A serine in the Gly-X-Ser-X-Gly motif typical of serine hydrolases was the landmark of this site, on a serine aminopeptidase S33 domain-containing protein from Actinomycetes. The binder was a nanobody. All structures and binding outcomes here were computed, and none was measured.

Target sequence: MTTRTDTELELTSRWGGRLAATFTPGTGDSAVLLLHGFLSDRRAGGRFDRLADEYSALGHAVLRIDLSGFGSSEGEVVDADRLLDDAHAALDHLDSRGLTRQILHGQSLGSAIALRVAPQRPHVETLVLTGALTGAGNGDTAYPFLDDEQLAAWYRDEDVRLRVDGSVDRTHVVVNRRRPKLGATGTQEELLGAVGVPVLVIHGDTGDQEEALAAITAAGEHLLPAGSRVVVIPGATHTFYESQDAVAALVSEWVSRRVPVAVPDAT

Starting nanobody: QLQLVESGGGLVQAGGSMRLSCAASGSLTNNYFGWHRQAPGKQRELVAAISDRGTYYDDSVKGRFTISRDNTKNTVYLQMNSLKVEDTAVYYCARSVPIDWPSITYWGQGTQVTVSS

Co-folded model of the target and the binder:
């Protein structure tokens, strides 16, 4: 019988900032890195606790980090180069533990990070992406919820503070139009063609935002590495809060086939 | 498919008016839209932007251009009045999907606006 035991730790990102992290040991040499979405943290509102239970039950170690500028990690302003540095540092940490059969699991923003880090990481064997950002293109456009004053600040290249509801660790996430952004250059073909390992992409079919993301993935599905799979969960929205069991089931099936862990003798 | 289709460009005399349209797939709500322009040999620059809650205009067009949207037609507009030769450029509609940062922007193919003296 497997139980999950979490350890809180700090990592140092490649840019030098401190990362808050949670580690759960596994039974072999495999691990998953969970990468959260925008305005989120390493618990992802409990969704990543659910996934940590699933991966741990399969015998994988689990590492989850607060990305720079989110949760309890350092970083005053969100910066795409730092987000990539964070993921690399987390994978370096897994390497240092001898956990060299690696899964990258990214939600939304975390999926964009995973896609961009994986080509440089020889121990990554597969990706699992939810609410995936499989498109290229980035700009200096702002968010749809900014008012006149915030839009003016954004375009004056000033910091904009975004409220984070329900977080005890951080009340605001800070963004700035002039900070580096994921996908500022390149094409979908370049992005997906570079990955080199099988990818499970999970989308929902509910809500205009998730429908648009799913359509972008559908248009580029032929660009995914051999053995990749795209799944659409009926009724699921971009957050997957109401679809966590369906996601867990897909993860379990996919990962058991791609990165099997030797099951200890039943005793 | 996520698509943005610009229309309404063409030739116009200085002092004239023109309206650009950007037909978007899916609902406009919870999305951020911008009109950008690129003159020959110059970098693409933001002209006007619209969110669910606000609008923005570059100083070079404030008072002359108006961005708006029609949620029933899933279309974003740029009304350009008092056009100047300096407004000559390819105009692009951009859509930002609001579920991430850094924002991911999707671009239309562009429509040419030429202002003659």
């Amino acid at each position: 019988m497997t139980t999950r035991t979490d350890t809180e730790l700090e990592l140092t990102s490649r840019w030098g900032g401190r990362l808050a992290a949670t580690f759960t040991p596994g039974t072999g040499d495999s691990a998953v890195l969970l990468l959260h979405g925008f305005l989120s943290d390493r618990r992802a509102g409990g969704r990543f606790d659910r996934l940590a239970d699933e991966y741990s039950a399969l015998g994988h170690a689990v590492l989850r980090i607060d990305l720079s500028g989110f949760g309890s990690s350092e970083g005053e302003v969100v910066d795409a180069d730092r987000l990539l540095d964070d993921a690399h540092a987390a994978l370096d940490h897994l390497d240092s533990r001898g956990l060299t059969r690696q899964i990258l699991h990214g939600q939304s923003l975390g999926s964009a990070i995973a896609l961009r880090v994986a080509p440089q990481r020889p121990h990554v064997e597969t990706l699992v992406l939810t609410g995936a950002l499989t498109g290229a293109g980035n700009g200096d456009t702002a968010y749809p919820f900014l008012d006149d004053e915030q839009l003016a600040a954004w375009y004056r290249d000033e910091d904009v503070r975004l409220r984070v509801d329900g977080s005890v660790d951080r009340t605001h996430v800070v963004v700035n139009r002039r900070r580096p952004k994921l996908g500022a250059t390149g094409t979908q073909e370049e992005l997906l063609g570079a990955v080199g390992v099988p990818v499970l992409v999970i989308h929902g079919d509910t809500g205009d935002q998730e429908e648009a993301l799913a359509a972008i993935t559908a248009a580029g599905e032929h660009l995914l590495p051999a053995g990749s799979r795209v799944v659409v969960i009926p009724g699921a929205t971009h957050t997957f809060y109401e679809s966590q069991d369906a996601v867990a089931a897909l993860v379990s099936e996919w990962v058991s086939r791609r990165v099997p862990v030797a099951v200890p003798d039943a005793t | 498919q996520l698509q943005l289709v610009e229309s309404g460009g063409g030739l116009v005399q200085a002092g004239g008016s023109m309206r650009l349209s950007c037909a978007a797939s899916g609902s406009l709500t919870n999305n951020y839209f911008g009109w950008h322009r690129q003159a020959p040999g110059k970098q693409r620059e933001l002209v006007a932007a619209i969110s669910d809650r606000g609008t923005y205009y570059d100083d070079s067009v404030k008072g002359r251009f108006t961005i708006s949207r029609d949620n029933t037609k899933n279309t974003v507009y740029l009304q350009m009045n008092s056009l100047k030769v300096e407004d000559t450029a390819v105009y692009y509609c951009a859509r930002s999907v609001p579920i991430d940062w850094p924002s991911i922007t999707y671009w239309g193919q562009g429509t040419q606006v030429t202002v003659s003296s």

Residues are numbered sequentially along each chain, without an antibody scheme, which makes that serine the target's Ser108. In the starting model, the nanobody's CDR1 and CDR2 lay along the target from Ala142 to Tyr155, while CDR3 reached target residues including Phe38, Lys181 and Gln209. Each design added substitutions to the best design so far and was compared with it.

What Y32V did, basically, was boost predicted binding by a large margin. In CDR1, Tyr32 had rested against the target's Ala142, Tyr143 and Pro144 and hydrogen-bonded to its Tyr155. Valine kept only the Tyr143 and Pro144 contacts, but the binder's Ser103 gained a backbone hydrogen bond with target Asn138. The smaller side chain may have let the neighbouring loops settle better. This became the best design so far.

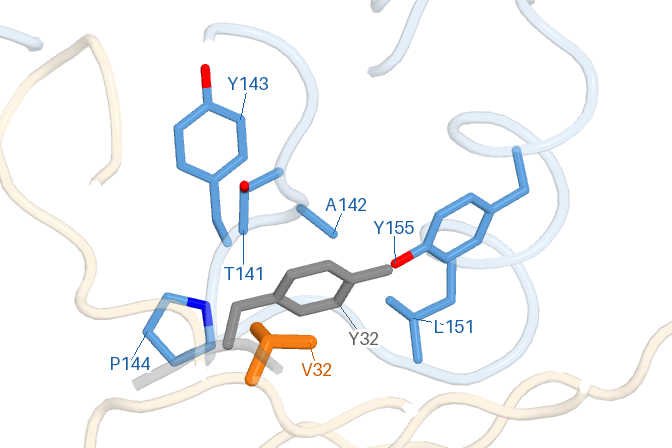
Y32V, with the old side chain in gray, the new one in orange, and target residues including Tyr143, Pro144 and Tyr155 in blue. Here and below, any dashes link polar atoms that lie close in one sampled model; the text follows the consensus of the predictions, so the two can differ.

The expected effect of R53K on affinity was essentially none. In CDR2, Arg53 had leaned on the target's Phe145, and lysine did likewise while also reaching its Asp147. One long, positive side chain apparently stood in for another, and arginine stayed.

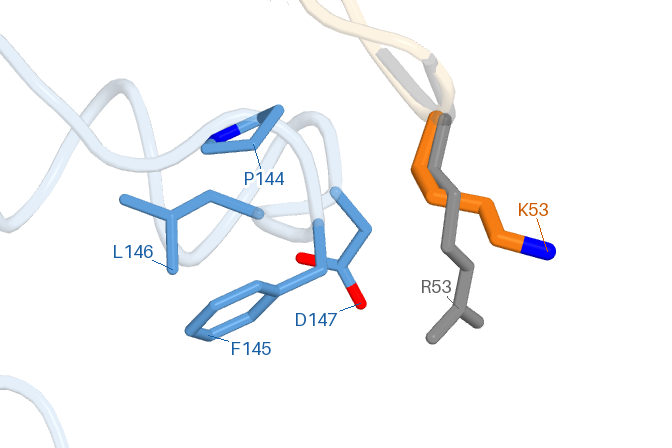
R53K beside the target's Phe145 and Asp147.

With S51I+D100W, the binder was predicted to grip the target far worse. In CDR2, Ser51 had hydrogen-bonded to the target backbone at Pro144 and Leu146, where isoleucine offered only nonpolar contact. In CDR3, Asp100 had hydrogen-bonded to the target's Ser108 and Leu109 backbone, whereas tryptophan simply lay against its Phe38 and Tyr143. Either substitution could have been responsible, and both were dropped.

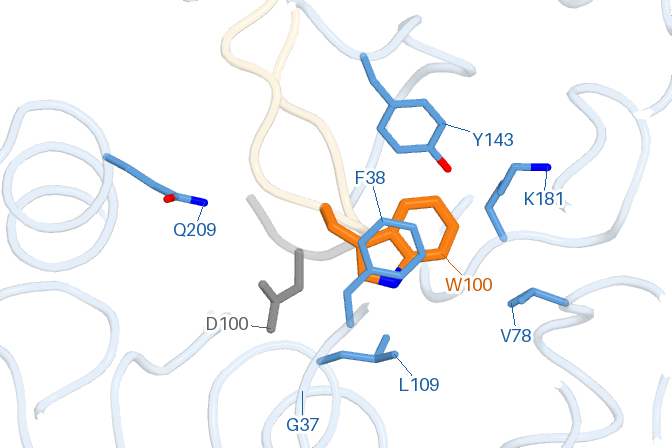
D100W among the target's Phe38, Leu109 and Tyr143.

The S27D+S96A mutant looked like a step backward in the prediction. Asp27 in CDR1 put a negative charge near the target's Asp208, which serine had only grazed. Ala96 in CDR3 still touched target Thr141 but lacked the hydroxyl that had bonded to it. Repulsion and the missing bond were both plausible causes, and the pair was set aside.

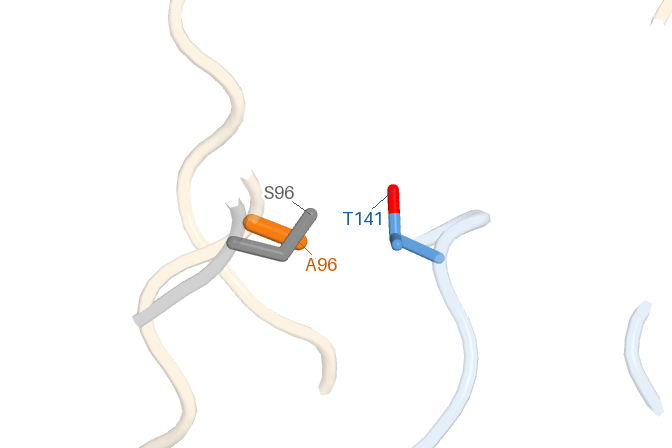
S96A next to the target's Thr141.

When the binder was modified through W101E, its predicted affinity held steady. Trp101 in CDR3 had contacted the target's Phe38, Leu109, Tyr143 and Lys181. Glutamate stayed against Lys181 and hydrogen-bonded to Tyr143, so polar interactions may have made up for the lost ring. The best design so far still carried Y32V alone.

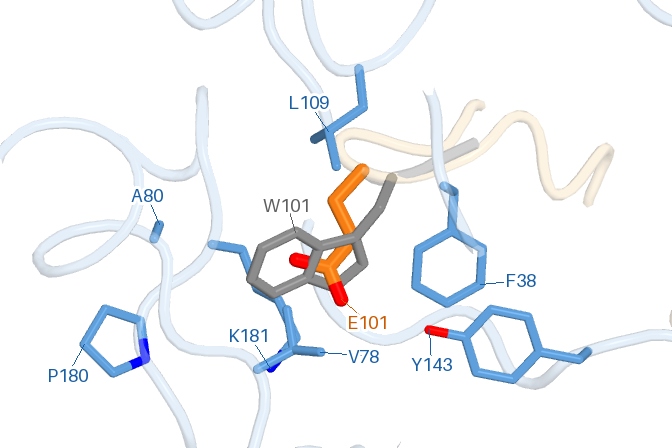
W101E with the target's Phe38, Tyr143 and Lys181.

What S51G+W101E did was improve computed binding. Gly51 gave up serine's hydrogen bonds and only brushed target Pro144, while Glu101 lay against the target's Phe38 and Lys181 and bonded through its backbone to Tyr143. The binder's Val97 also reached target Asp208. Since W101E alone had been neutral, the gain seemed to need glycine, alone or in combination, perhaps because it gave CDR2 more freedom. Both substitutions were carried forward.

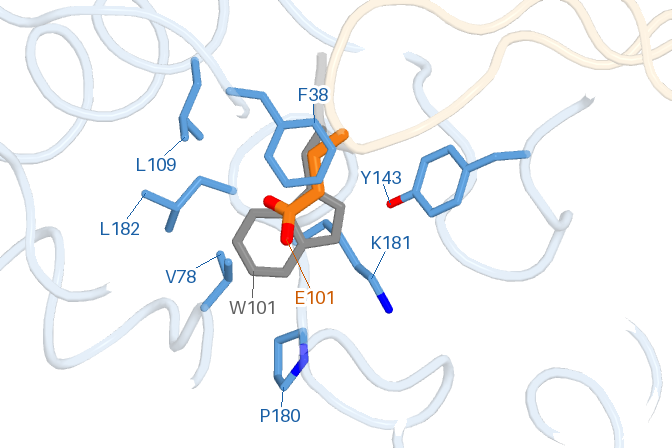
W101E amid the target's Phe38, Tyr143, Lys181 and Leu182.

The modelled effect of N31Q+S103Y on affinity was strongly detrimental. In CDR1, Gln31 lost asparagine's faint contact with target Asp208. In CDR3, Tyr103 kept the backbone bond to target Asn138 and added contact with Gly139 beside it, yet the binder's Val32, Val97 and Glu101 all lost packing. The bulky ring may have displaced its neighbours, though neither substitution was tested alone. Neither was kept.

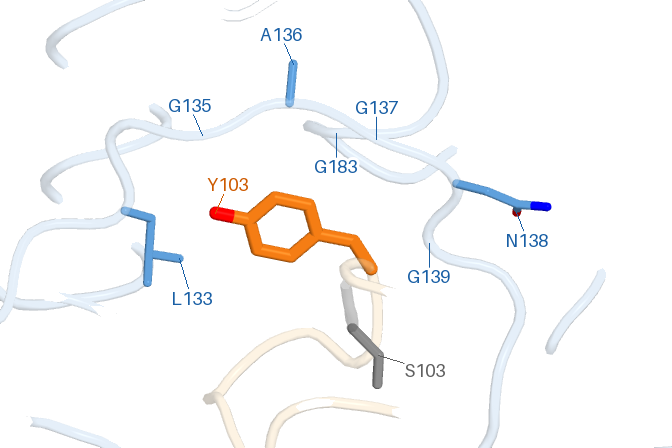
S103Y near the target's Asn138 and Gly139, with the old binder laid onto the new pose.

With R95H+I104M, the binder's predicted grip was far weaker. In CDR3, Arg95 had been just within reach of the target's Asp208, and Ile104 had sat against its Ile216. Histidine is shorter than arginine and mostly uncharged, and methionine is more flexible than isoleucine. The variant could not be placed reliably on the target, however, so no new contacts could explain the result. It was discarded.

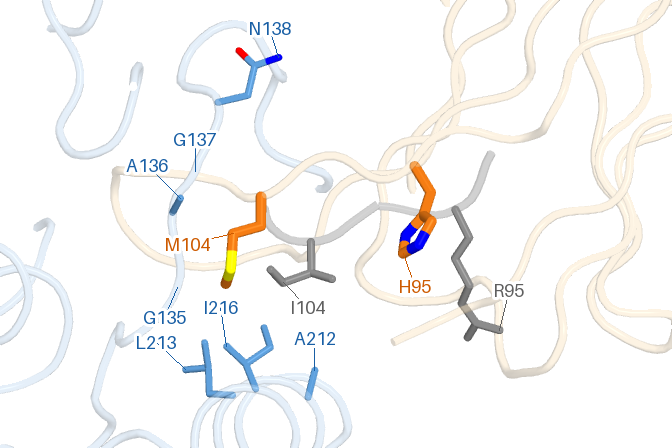
R95H+I104M, with target residues including Ala212, Leu213 and Ile216.

Honestly, the R53K mutant, now made alongside Gly51 and Glu101, looked like a wash in the model. This time arginine touched the target's Phe145 and Asp147, and lysine only Phe145. A salt bridge appeared between the binder's Arg95 and target Asp208 without any net benefit, a reminder that an attractive new contact need not improve the whole. Arg53 was retained.

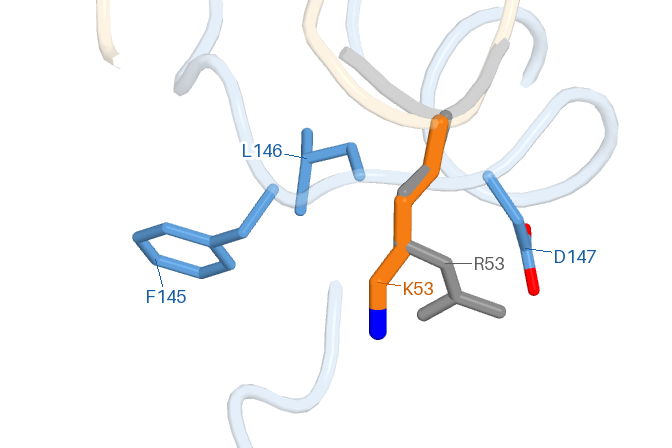
R53K alongside the target's Phe145, Leu146 and Asp147.

The binder was modified through P98N+D100Y, and its computed affinity fell. In CDR3, Asn98 exchanged proline's contact with target Pro144 for hydrogen bonds to the target backbone at Thr141 and Ala142. Tyr100 lay against the target's Phe38 and Phe145 but lost aspartate's bonds to Ser108 and the backbone of Phe38 and Leu109. A compact carboxylate suits such a cluster of hydrogen-bond donors, so that loss was a likely cause, although removing proline's rigidity may also have mattered. The pair was rejected.

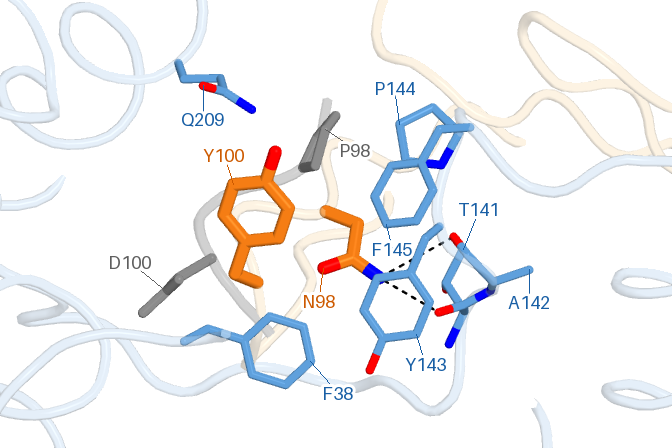
P98N+D100Y with the target's Phe38, Thr141, Ala142 and Phe145.

What P98L+D100Q did, basically, was reduce predicted binding. Leu98 kept the contact with target Pro144 and added Tyr143. Gln100, polar but longer than aspartate and neutral, lost the hydrogen bonds around target Ser108 and merely skimmed its Leu133. Polarity alone seemed insufficient there, though the accompanying loss of proline again blurred the cause. The best design so far was unchanged.

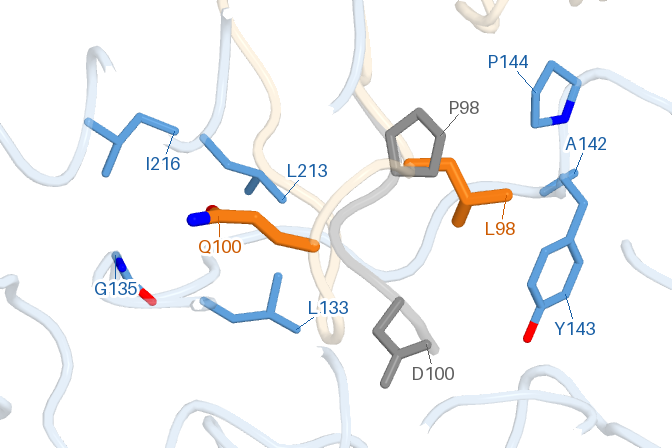
P98L+D100Q near the target's Leu133, Tyr143 and Pro144, with the old binder overlaid on the new pose.

The predicted effect of P102V on affinity was beneficial. Pro102 in CDR3 had touched the target's Gly137 and Gly183, and valine kept these while extending to its Asn138, Lys181 and Ala184. The binder's Val97, Pro98 and Ile99 also picked up contacts with target Gln209. The branched side chain probably fitted this surface more fully, and release from the proline ring may have let the loop adjust. This became the best design so far.

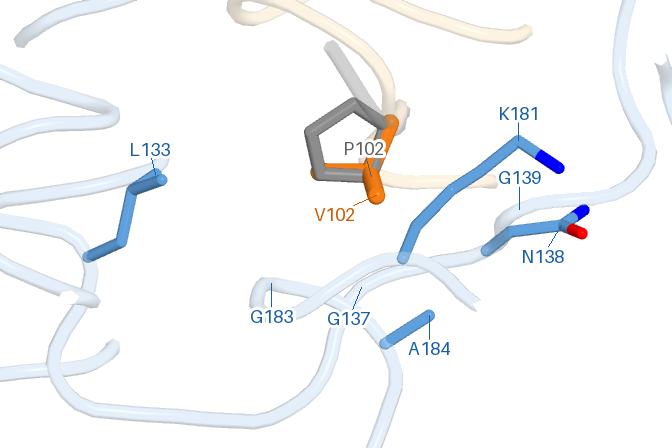
P102V among the target's Gly137, Asn138, Lys181, Gly183 and Ala184.

With E101W, the binder was expected to grip the target worse. The restored tryptophan kept glutamate's partners and spread onto the target's Val78, Ala80, Leu83 and Leu109. However, the binder's Pro98 lost its hydrogen bond to target Gln209, and its Ser103 lost the one to target Thr141. The ring may have strained the loop, or a negative charge may have been useful near target Lys181. Because the two residues had tied earlier, the preference seemed to depend on Gly51, Val102 or both. Glu101 stayed.

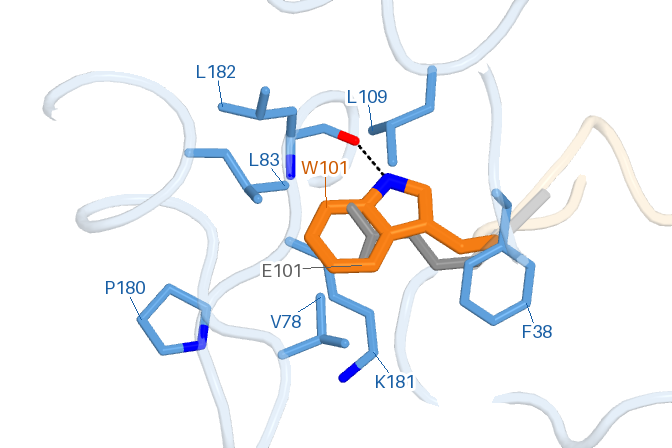
E101W with the target's Phe38, Val78, Leu83, Leu109 and Lys181.

The D100Y+S103Q mutant looked like a long step backward in the prediction. Tyr100 touched target Phe38 but again made none of aspartate's hydrogen bonds. Gln103 rested on the target's Gly139 and Thr141, where serine had bonded to its Asn138 and Thr141. Both positions had traded short, hydrogen-bonding residues for bulk, so the cost could not be assigned to either. Both were left behind.

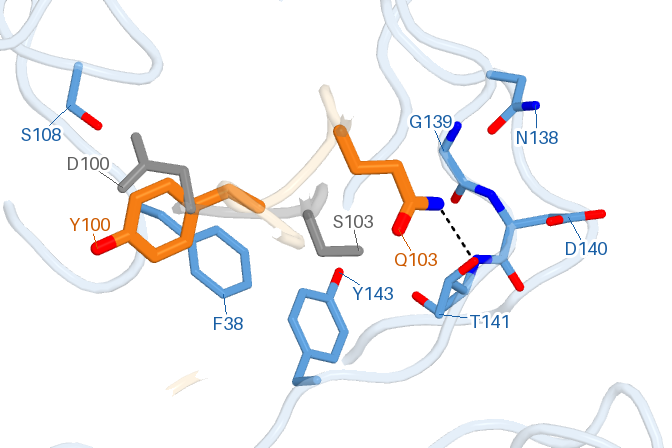
D100Y+S103Q near the target's Phe38, Ser108, Asn138 and Thr141.

When the binder was altered through V97G, its modelled affinity fell sharply. Val97 in CDR3 had pressed against the target's Asp208 and Gln209, whereas glycine scarcely reached its Ala142. The binder shifted on the target, losing the hydrogen bonds from its Asn31 to target Asp208 and from its Ser96 to target Thr141. Valine probably braced the loop as well as supplying contact, and it was retained.

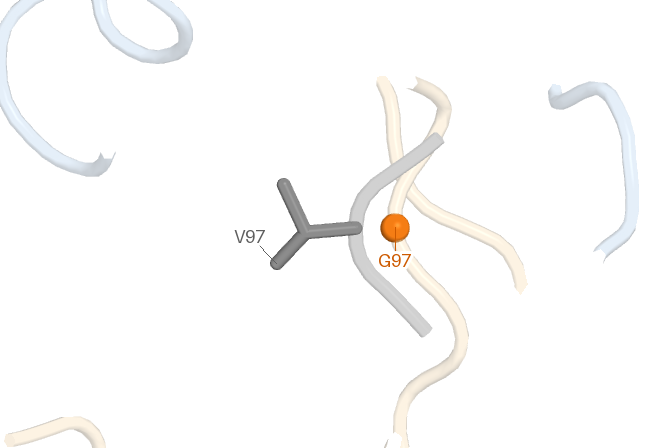
V97G, with the old binder laid onto the new pose and no target residue near enough to draw.

What D52N+E101W did was weaken predicted binding. In CDR2, Asn52 preserved aspartate's packing and backbone hydrogen bond with target Pro144. Trp101 again widened its nonpolar contacts, while the binder's Pro98 lost its bond to target Gln209 and its Val102 drew away from target Gly183. E101W alone had fared similarly, so tryptophan was the likelier cause. Neither substitution was adopted.

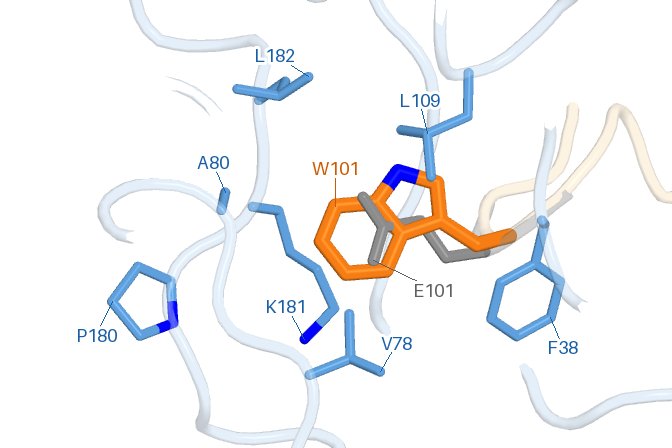
E101W beside the target's Phe38, Val78, Ala80, Lys181 and Leu182.

The best design overall was Y32V+S51G+W101E+P102V. It was predicted to bind far better than the start, with a confidently modelled interface.

Final nanobody: QLQLVESGGGLVQAGGSMRLSCAASGSLTNNVFGWHRQAPGKQRELVAAIGDRGTYYDDSVKGRFTISRDNTKNTVYLQMNSLKVEDTAVYYCARSVPIDEVSITYWGQGTQVTVSS

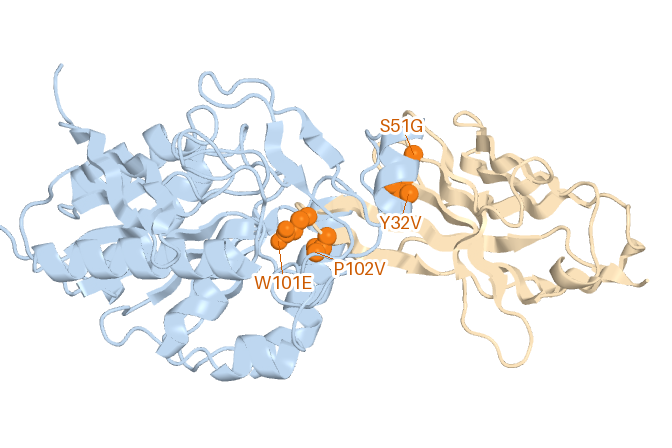
The whole final complex, with the target in pale blue, the binder in pale orange and the side chains that differ from the start as orange spheres.

The predictions favored a binder whose CDR3 carried most of the interface. Its Asp100 supplied a short carboxylate for the target's Ser108 and nearby backbone, and every design that replaced it fared worse, though always with a second substitution present. Valine suited position 97, against the target's Asp208 and Gln209, and position 102, between its Gly137 and Gly183. Glutamate was preferred at 101 once Gly51 and Val102 were in place. Along the target loop around Pro144, the predictions favored compact residues, namely valine at binder position 32 and, together with Glu101, glycine at 51, while arginine and lysine served equally at 53.

The clearest things to avoid were glycine at binder position 97, tyrosine at 32 and tryptophan at 101 in the final loop. Paired substitutions argued more tentatively against a negative charge near target Asp208, and for keeping the binder's Arg95, Pro98 and Ile104 and its small, hydrogen-bonding Ser96 and Ser103. Overall, the predictions favored modest side chains that fitted closely and preserved CDR3's hydrogen bonds over large aromatic ones.